# Nanobody mutants against a Staphylococcus felis ribosomal-domain protein

The target is the ribosomal protein eL8/eL30/eS12/Gadd45 domain-containing protein from Staphylococcus felis.

Target sequence: MNHQSFLNFLGIAMRAGKVKTGEAVILTELKKKQLKLVLIAKDASKNTQHQMINKCNTYQIPYRIVCDRFELGNALGKSARVNVGITDQGFAKKLISMIDE

Starting nanobody, numbered sequentially: QVQLVESGGGLVQAGGSLRLSCAASGSISRILNTGWYRQAPGKERELVAAIRLKDGQTYYADSVKGRFTISRDNAKNTVYLQMNSLKPEDTAVYYCAAQPRGSVNWYWGQGTQVTVSS

This is the structural model for those sequences.
């Protein structure tokens, strides 16, 4: 994966209003089926990763473990973030294509 | 495309055991996550168990912890659900589901009926 291209595109998704962050917000949006993809930082604790993955499995939302929390936060113009939710299918498909290829 | 085929369902008395199998074919090397879901009549489909194929990490619904075990056989490209200490409340259609690489979609099998009689 080209990290710079991925993080730049994540920033575009944020500016388009298609990104949610914050654990409580992401859990709420998961329950509403409003998320199309969840990104989880590689350096999140095992407990944090496990709980978020379990919720993604519960609500049938794809997830990817990518980047560290500072890379994710910085791409969004924010402090460190361990969980990032994508609300748009088009952005989610593009992000997944960058991660998986 | 990934194709999923469930087997092993049936009728069993409460306290009994069943083992469900989910055989995957097609682009199998592209599967990232697999899980079992169930749907009882009049209820929404719910997670039973999931396994992340990269490292084998497992996830279970609280209602089945300690009774059900998800596992895999990489040589047969098959995921199993061992169901022990079955209860009438476990009666449902059980579905295998998978999340492949490169897609936002989940793929589903046709389902297999599990009926637990008292």

All structures and binding outcomes here are computational predictions, not experimental measurements.

## CDR3 and the CDR2 flank

The first mutant carries Val104Asp in CDR3 of the starting design, the initial template, where the valine rests against target Gln89, Ala92, Lys93 and Ile96. Checked in silico, it looks like a large downgrade. No reliable complex emerges, probably because a carboxylate is costly to bury against this helix.

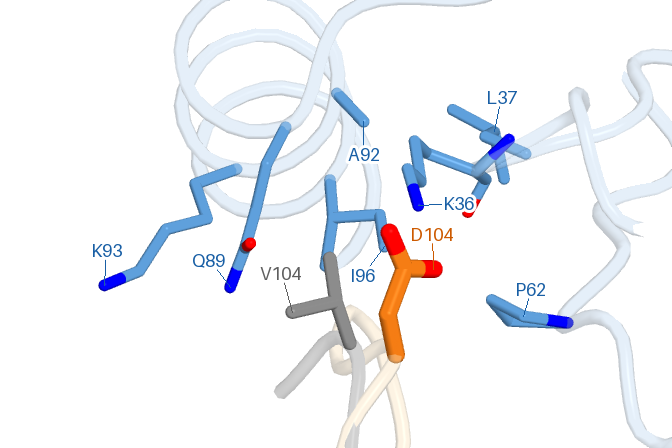
Val104Asp overlaid on the template's pose near target Gln89, Ala92, Lys93 and Ile96, with the old side chain gray, the new one orange and target residues blue. In every panel, a dashed line is a polar contact in that particular model; the description keeps to bonds found in a majority of the models.

Arg101Asn/Ser103Asn replaces an arginine that packs against target Asp100 and hydrogen-bonds to its backbone, and a serine that grazes target Arg64 and Ile96. On this prediction, the pair would make binding much weaker. Asn101 still touches target Asp100 but lacks the hydrogen bond. Binder Leu32 and Gln99 gain contacts, while Asn33, Ala50 and Arg52 lose packing. Asparagine may be too short at 101, although neither mutation is tested alone.

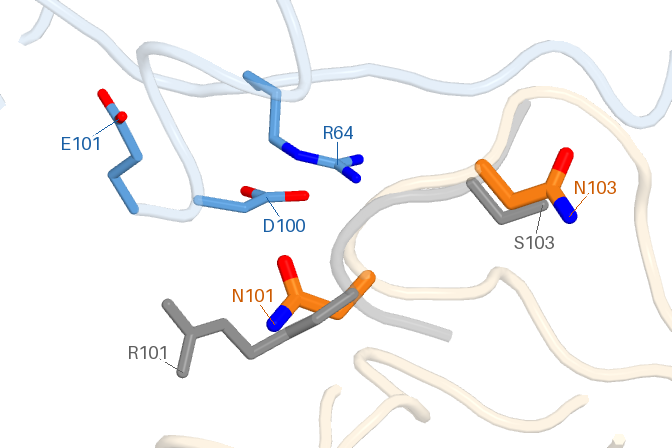
Arg101Asn/Ser103Asn beside target Arg64, Asp100 and Glu101.

Tyr59Ser/Trp106Asn changes two aromatics: Tyr59 in CDR2 lies on target His50, Ile53 and Asn54, while Trp106 in CDR3 contacts target Gln60 and bonds to its backbone. The pair would seem to leave predicted affinity far lower. The binder cannot be placed with confidence, plausibly because small polar groups cannot replace the rings' packing surface.

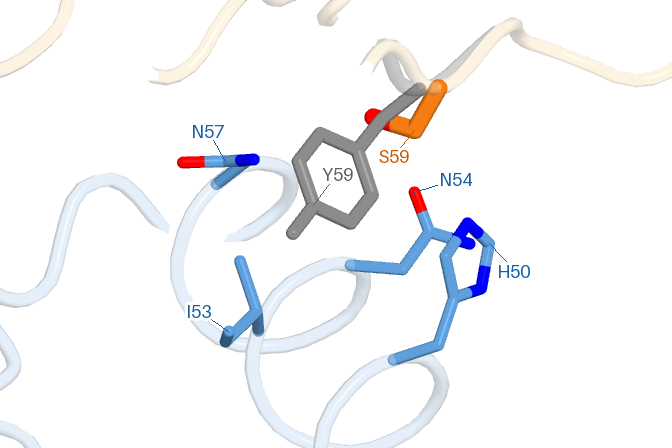
Tyr59Ser overlaid on the template's pose near target His50, Ile53 and Asn54.

Ala50Gly removes a CDR2 methyl group that touches target Asn57. Introducing it sharply lowers computed affinity and leaves the binding mode uncertain. Lost packing and a more flexible backbone may both contribute.

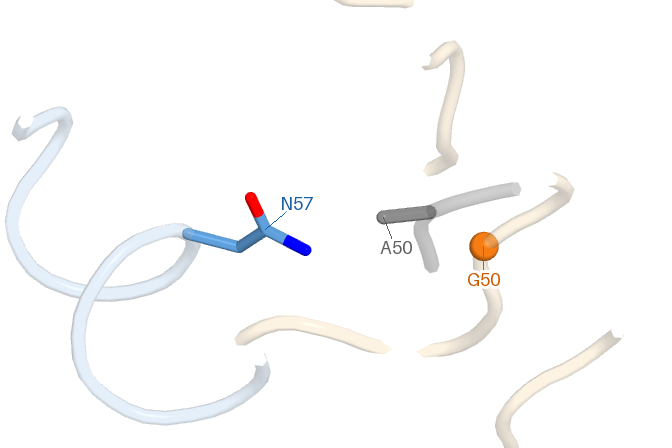
Ala50Gly beside target Asn57.

## The interface rim and the CDR3 tip

Leu32Gly/Gly102Phe alters a CDR1 leucine that brushes target Arg64 and Asp100, and a CDR3 glycine whose backbone bonds to that aspartate. In silico, this looks like a severe downgrade, with no dependable pose. Crowding by phenylalanine or loosening of CDR1 could be responsible.

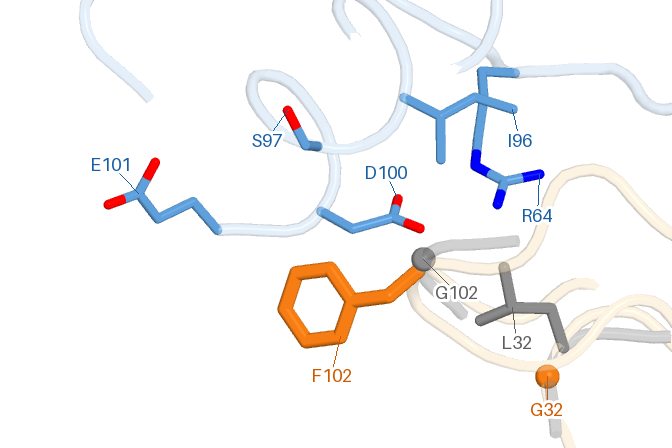
Leu32Gly/Gly102Phe near target Arg64, Ile96 and Asp100.

Gln57Ile changes a CDR2 residue in marginal contact with target His50. On this prediction, binding would be about the same, and the template is retained. Isoleucine makes equally little contact, which may explain the tolerance.

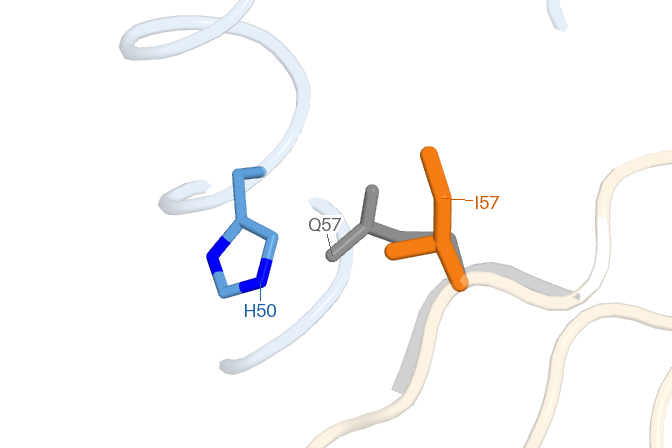
Gln57Ile beside target His50.

Val104Leu enlarges the side chain facing target Gln89, Ala92, Lys93 and Ile96. It would seem to leave predicted affinity higher, and this mutant becomes the template. Leucine keeps the same partners, and binder Arg45 gains a hydrogen bond to target Gln60. The longer aliphatic chain probably fits the helix surface more closely.

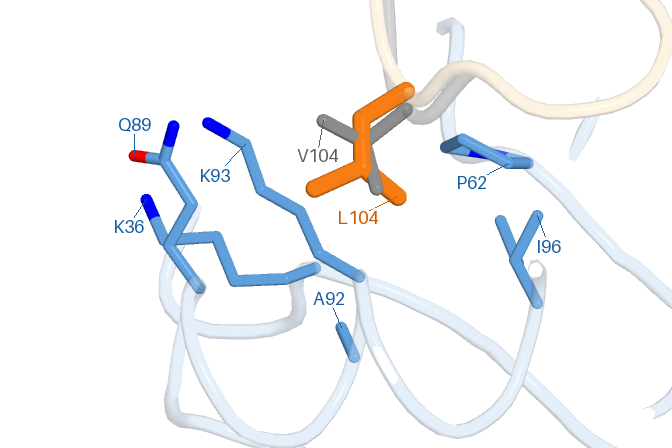
Val104Leu facing target Gln89, Ala92, Lys93 and Ile96.

Gly102Ser adds a side chain where the binder backbone bonds to target Asp100. Introducing it lowers modelled affinity. That bond survives and binder Gln99 gains one to target Arg64, but binder Arg45 loses its bond to target Gln60. This exchange does not clearly explain the decline.

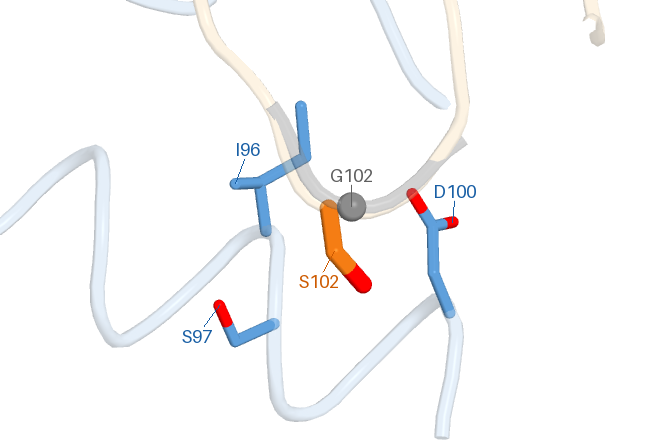
Gly102Ser near target Ile96, Ser97 and Asp100.

Leu32Phe/Leu104Phe replaces one leucine that skims target Arg64 and another seated against target Gln89, Ala92, Lys93 and Ile96. Checked in silico, the pair looks like a major downgrade. The complex is no longer confidently modelled, and either ring might be too bulky for its site.

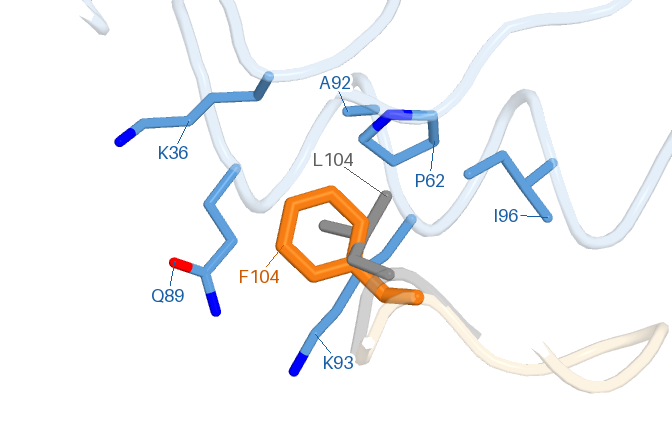
Leu104Phe from the double mutant, near target Pro62, Ala92, Lys93 and Ile96.

## The target's Gln60–Pro62 loop and its neighbours

Trp106Phe shrinks a ring that, in this template, packs against target Gln60. On this prediction, it would make binding stronger, and it joins Val104Leu in the template. Phe106 contacts target Gln60, Ile61 and Pro62, suggesting that the smaller ring settles more fully onto the loop.

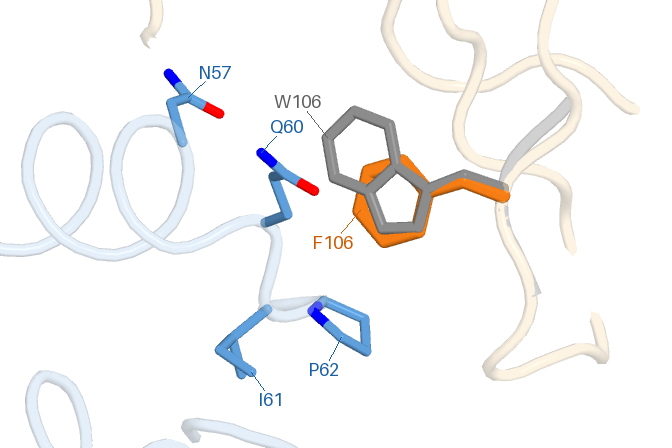
Trp106Phe beside target Gln60, Ile61 and Pro62.

Phe106Asp exchanges the ring on target Gln60, Ile61 and Pro62 for a carboxylate. It would seem to leave computed affinity much lower. No trustworthy pose results, consistent with this loop needing a broad nonpolar partner.

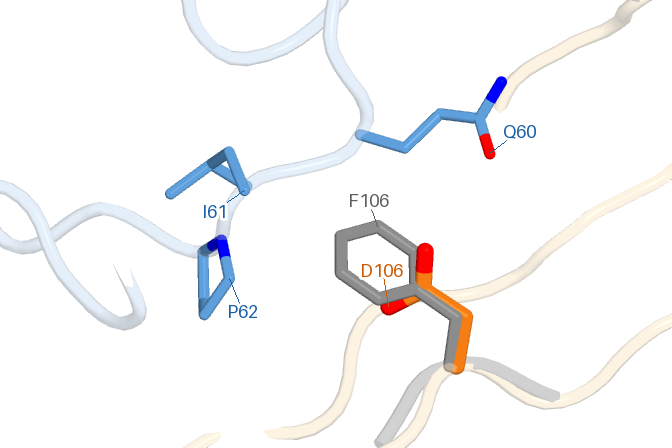
Phe106Asp overlaid on the template's pose near target Gln60, Ile61 and Pro62.

Ala50Leu/Arg101His changes the alanine against target Asn57 and the arginine bonded to the backbone of target Asp100. Introducing both greatly lowers predicted affinity and leaves the binder's placement unresolved. Leucine may overfill a tight space, or histidine may lack the necessary reach; their effects cannot be separated.

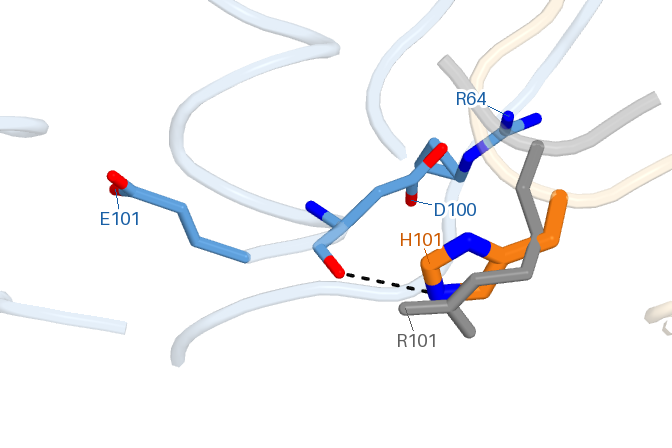
Arg101His near target Arg64, Asp100 and Glu101.

Arg52Ile replaces a CDR2 arginine that now only grazes target Ile53, Tyr63 and Ile65. In silico, it looks like a downgrade. Ile52 packs against both target isoleucines, and binder Leu32 gains contact with target Asp100. However, binder Asn33 moves its hydrogen bond to the backbone of target Tyr63, while binder Tyr37 moves from the backbone to the side chain of target Asn57 and leaves target Gln60. These shifts may cost more than the added packing provides.

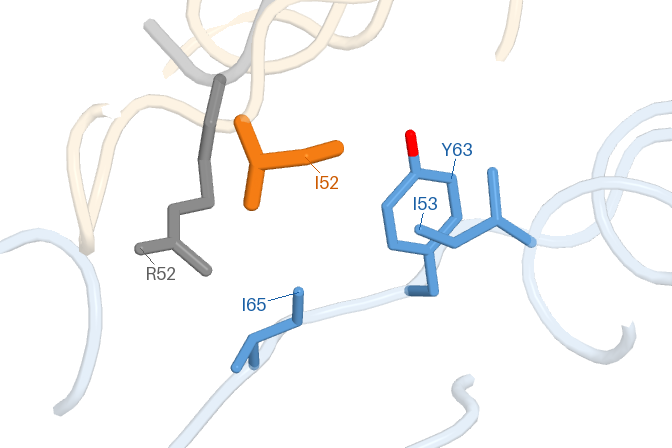
Arg52Ile near target Ile53, Tyr63 and Ile65, with the template overlaid on the mutant's pose.

Asn33Gln/Gly102Ser lengthens a CDR1 amide bonded to target Tyr63 and replaces the glycine whose backbone bonds to target Asp100. On this prediction, the pair would make binding much stronger, and both mutations enter the template. Gln33 hydrogen-bonds to target Asn57 and Tyr63 and packs against the tyrosine, while Ser102 keeps the backbone bond. Since Gly102Ser alone is unfavorable on an earlier template, glutamine's bridge from helix to strand is a plausible explanation, but Asn33Gln is not tested alone.

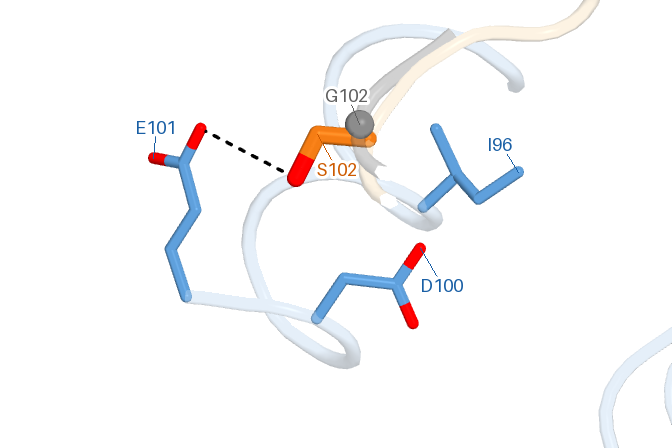
Gly102Ser from the double mutant, near target Ile96, Asp100 and Glu101.

## The target helices facing CDR3 and CDR2

Ser102Ala removes the hydroxyl from the residue whose backbone bonds to target Asp100. It would seem to leave predicted affinity about where it was, so the template keeps serine. Alanine preserves the bond, suggesting that the hydroxyl contributes little.

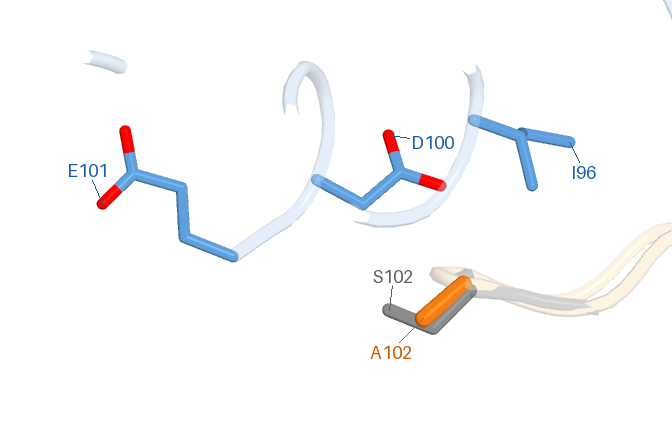
Ser102Ala near target Ile96, Asp100 and Glu101.

Arg101His/Leu104Arg replaces the arginine on target Asp100 and the leucine now touching target Pro62, Gln89, Ala92, Lys93 and Ile96. Introducing the pair steeply lowers modelled affinity, with no convincing pose. A positive charge beside target Lys93 in a largely nonpolar patch is probably unfavorable, although histidine at 101 may also contribute.

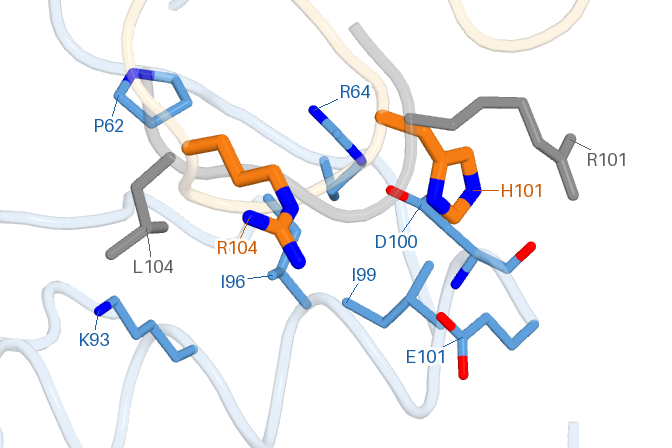
Arg101His/Leu104Arg overlaid on the template's pose near target Pro62, Lys93, Ile96 and Asp100.

Tyr59Leu removes the ring spanning target His50, Ile53 and Asn54. Checked in silico, it looks like a downgrade. Leucine retains only target Ile53, and the backbone of binder Thr58 loses its bond to target His50, although binder Tyr37 gains packing against target Asn57. The flat ring probably covers this helix better than a branched chain.

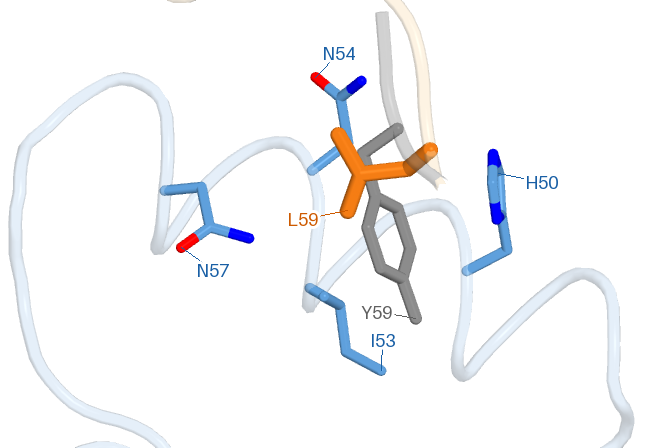
Tyr59Leu beside target His50, Ile53 and Asn54.

Ser103Ile changes a residue in light contact with target Arg64 and Ile96. On this prediction, binding would be little different, and the template stands. Isoleucine stays just as peripheral, while binder Leu104 loses contact with target Gln89. The added nonpolar surface appears to go unused.

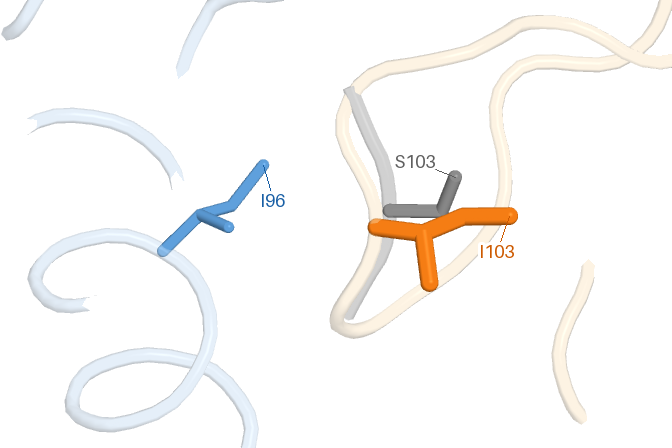
Ser103Ile beside target Ile96.

Leu104Phe, now on its own, replaces the leucine against target Pro62, Gln89, Ala92, Lys93 and Ile96. It would seem to leave computed affinity lower. The ring keeps target Gln89 and Lys93 but loses the nonpolar partners, suggesting that it cannot sit as deeply as leucine.

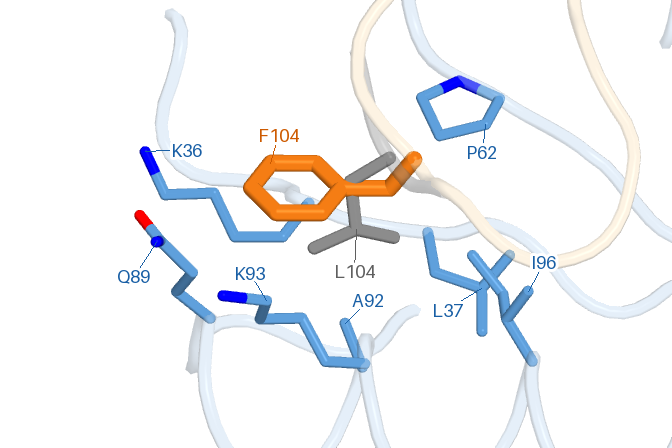
Leu104Phe near target Pro62, Gln89, Ala92, Lys93 and Ile96.

## The whole interface

The best design is Asn33Gln/Gly102Ser/Val104Leu/Trp106Phe, which has a confidently modelled interface and is predicted to bind far better than the starting nanobody.

Final sequence: QVQLVESGGGLVQAGGSLRLSCAASGSISRILQTGWYRQAPGKERELVAAIRLKDGQTYYADSVKGRFTISRDNAKNTVYLQMNSLKPEDTAVYYCAAQPRSSLNFYWGQGTQVTVSS

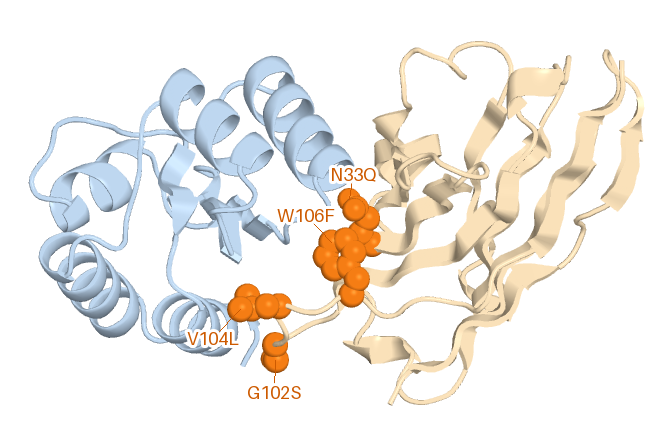
The final complex, with the target pale blue, the binder pale orange and side chains that differ from the start as orange spheres.

The predictions favor nonpolar side chains of matching size at two CDR3 positions. At 104, leucine suits the patch around target Pro62, Ala92 and Ile96 better than valine or phenylalanine. At 106, phenylalanine covers the target's Gln60–Pro62 loop better than tryptophan. In CDR2, they favor tyrosine at 59 across target His50, Ile53 and Asn54, alanine at 50, and arginine over isoleucine at 52.

The favored polar arrangement has binder Gln33 bridging target Asn57 and Tyr63, with Arg101 and the backbone of a small residue at 102, serine or alanine, holding target Asp100. Support for Gln33 and Arg101 comes only from double mutants. Binder Gln99 and the backbone of Pro100 bond to the target strand at Tyr63 and Arg64, and framework Tyr37, Leu47 and Trp108 cover target Asn57, Thr58 and Gln60, though none of these binder positions is varied.

The predictions argue against charge at 104 or 106, glycine at 50, and replacing the aromatics at 59 and 106 together with small polar residues. Isoleucine at the peripheral binder positions 57 and 103 brings no expected gain, so added hydrophobic surface appears useful only where it fits the target without disturbing neighbouring contacts.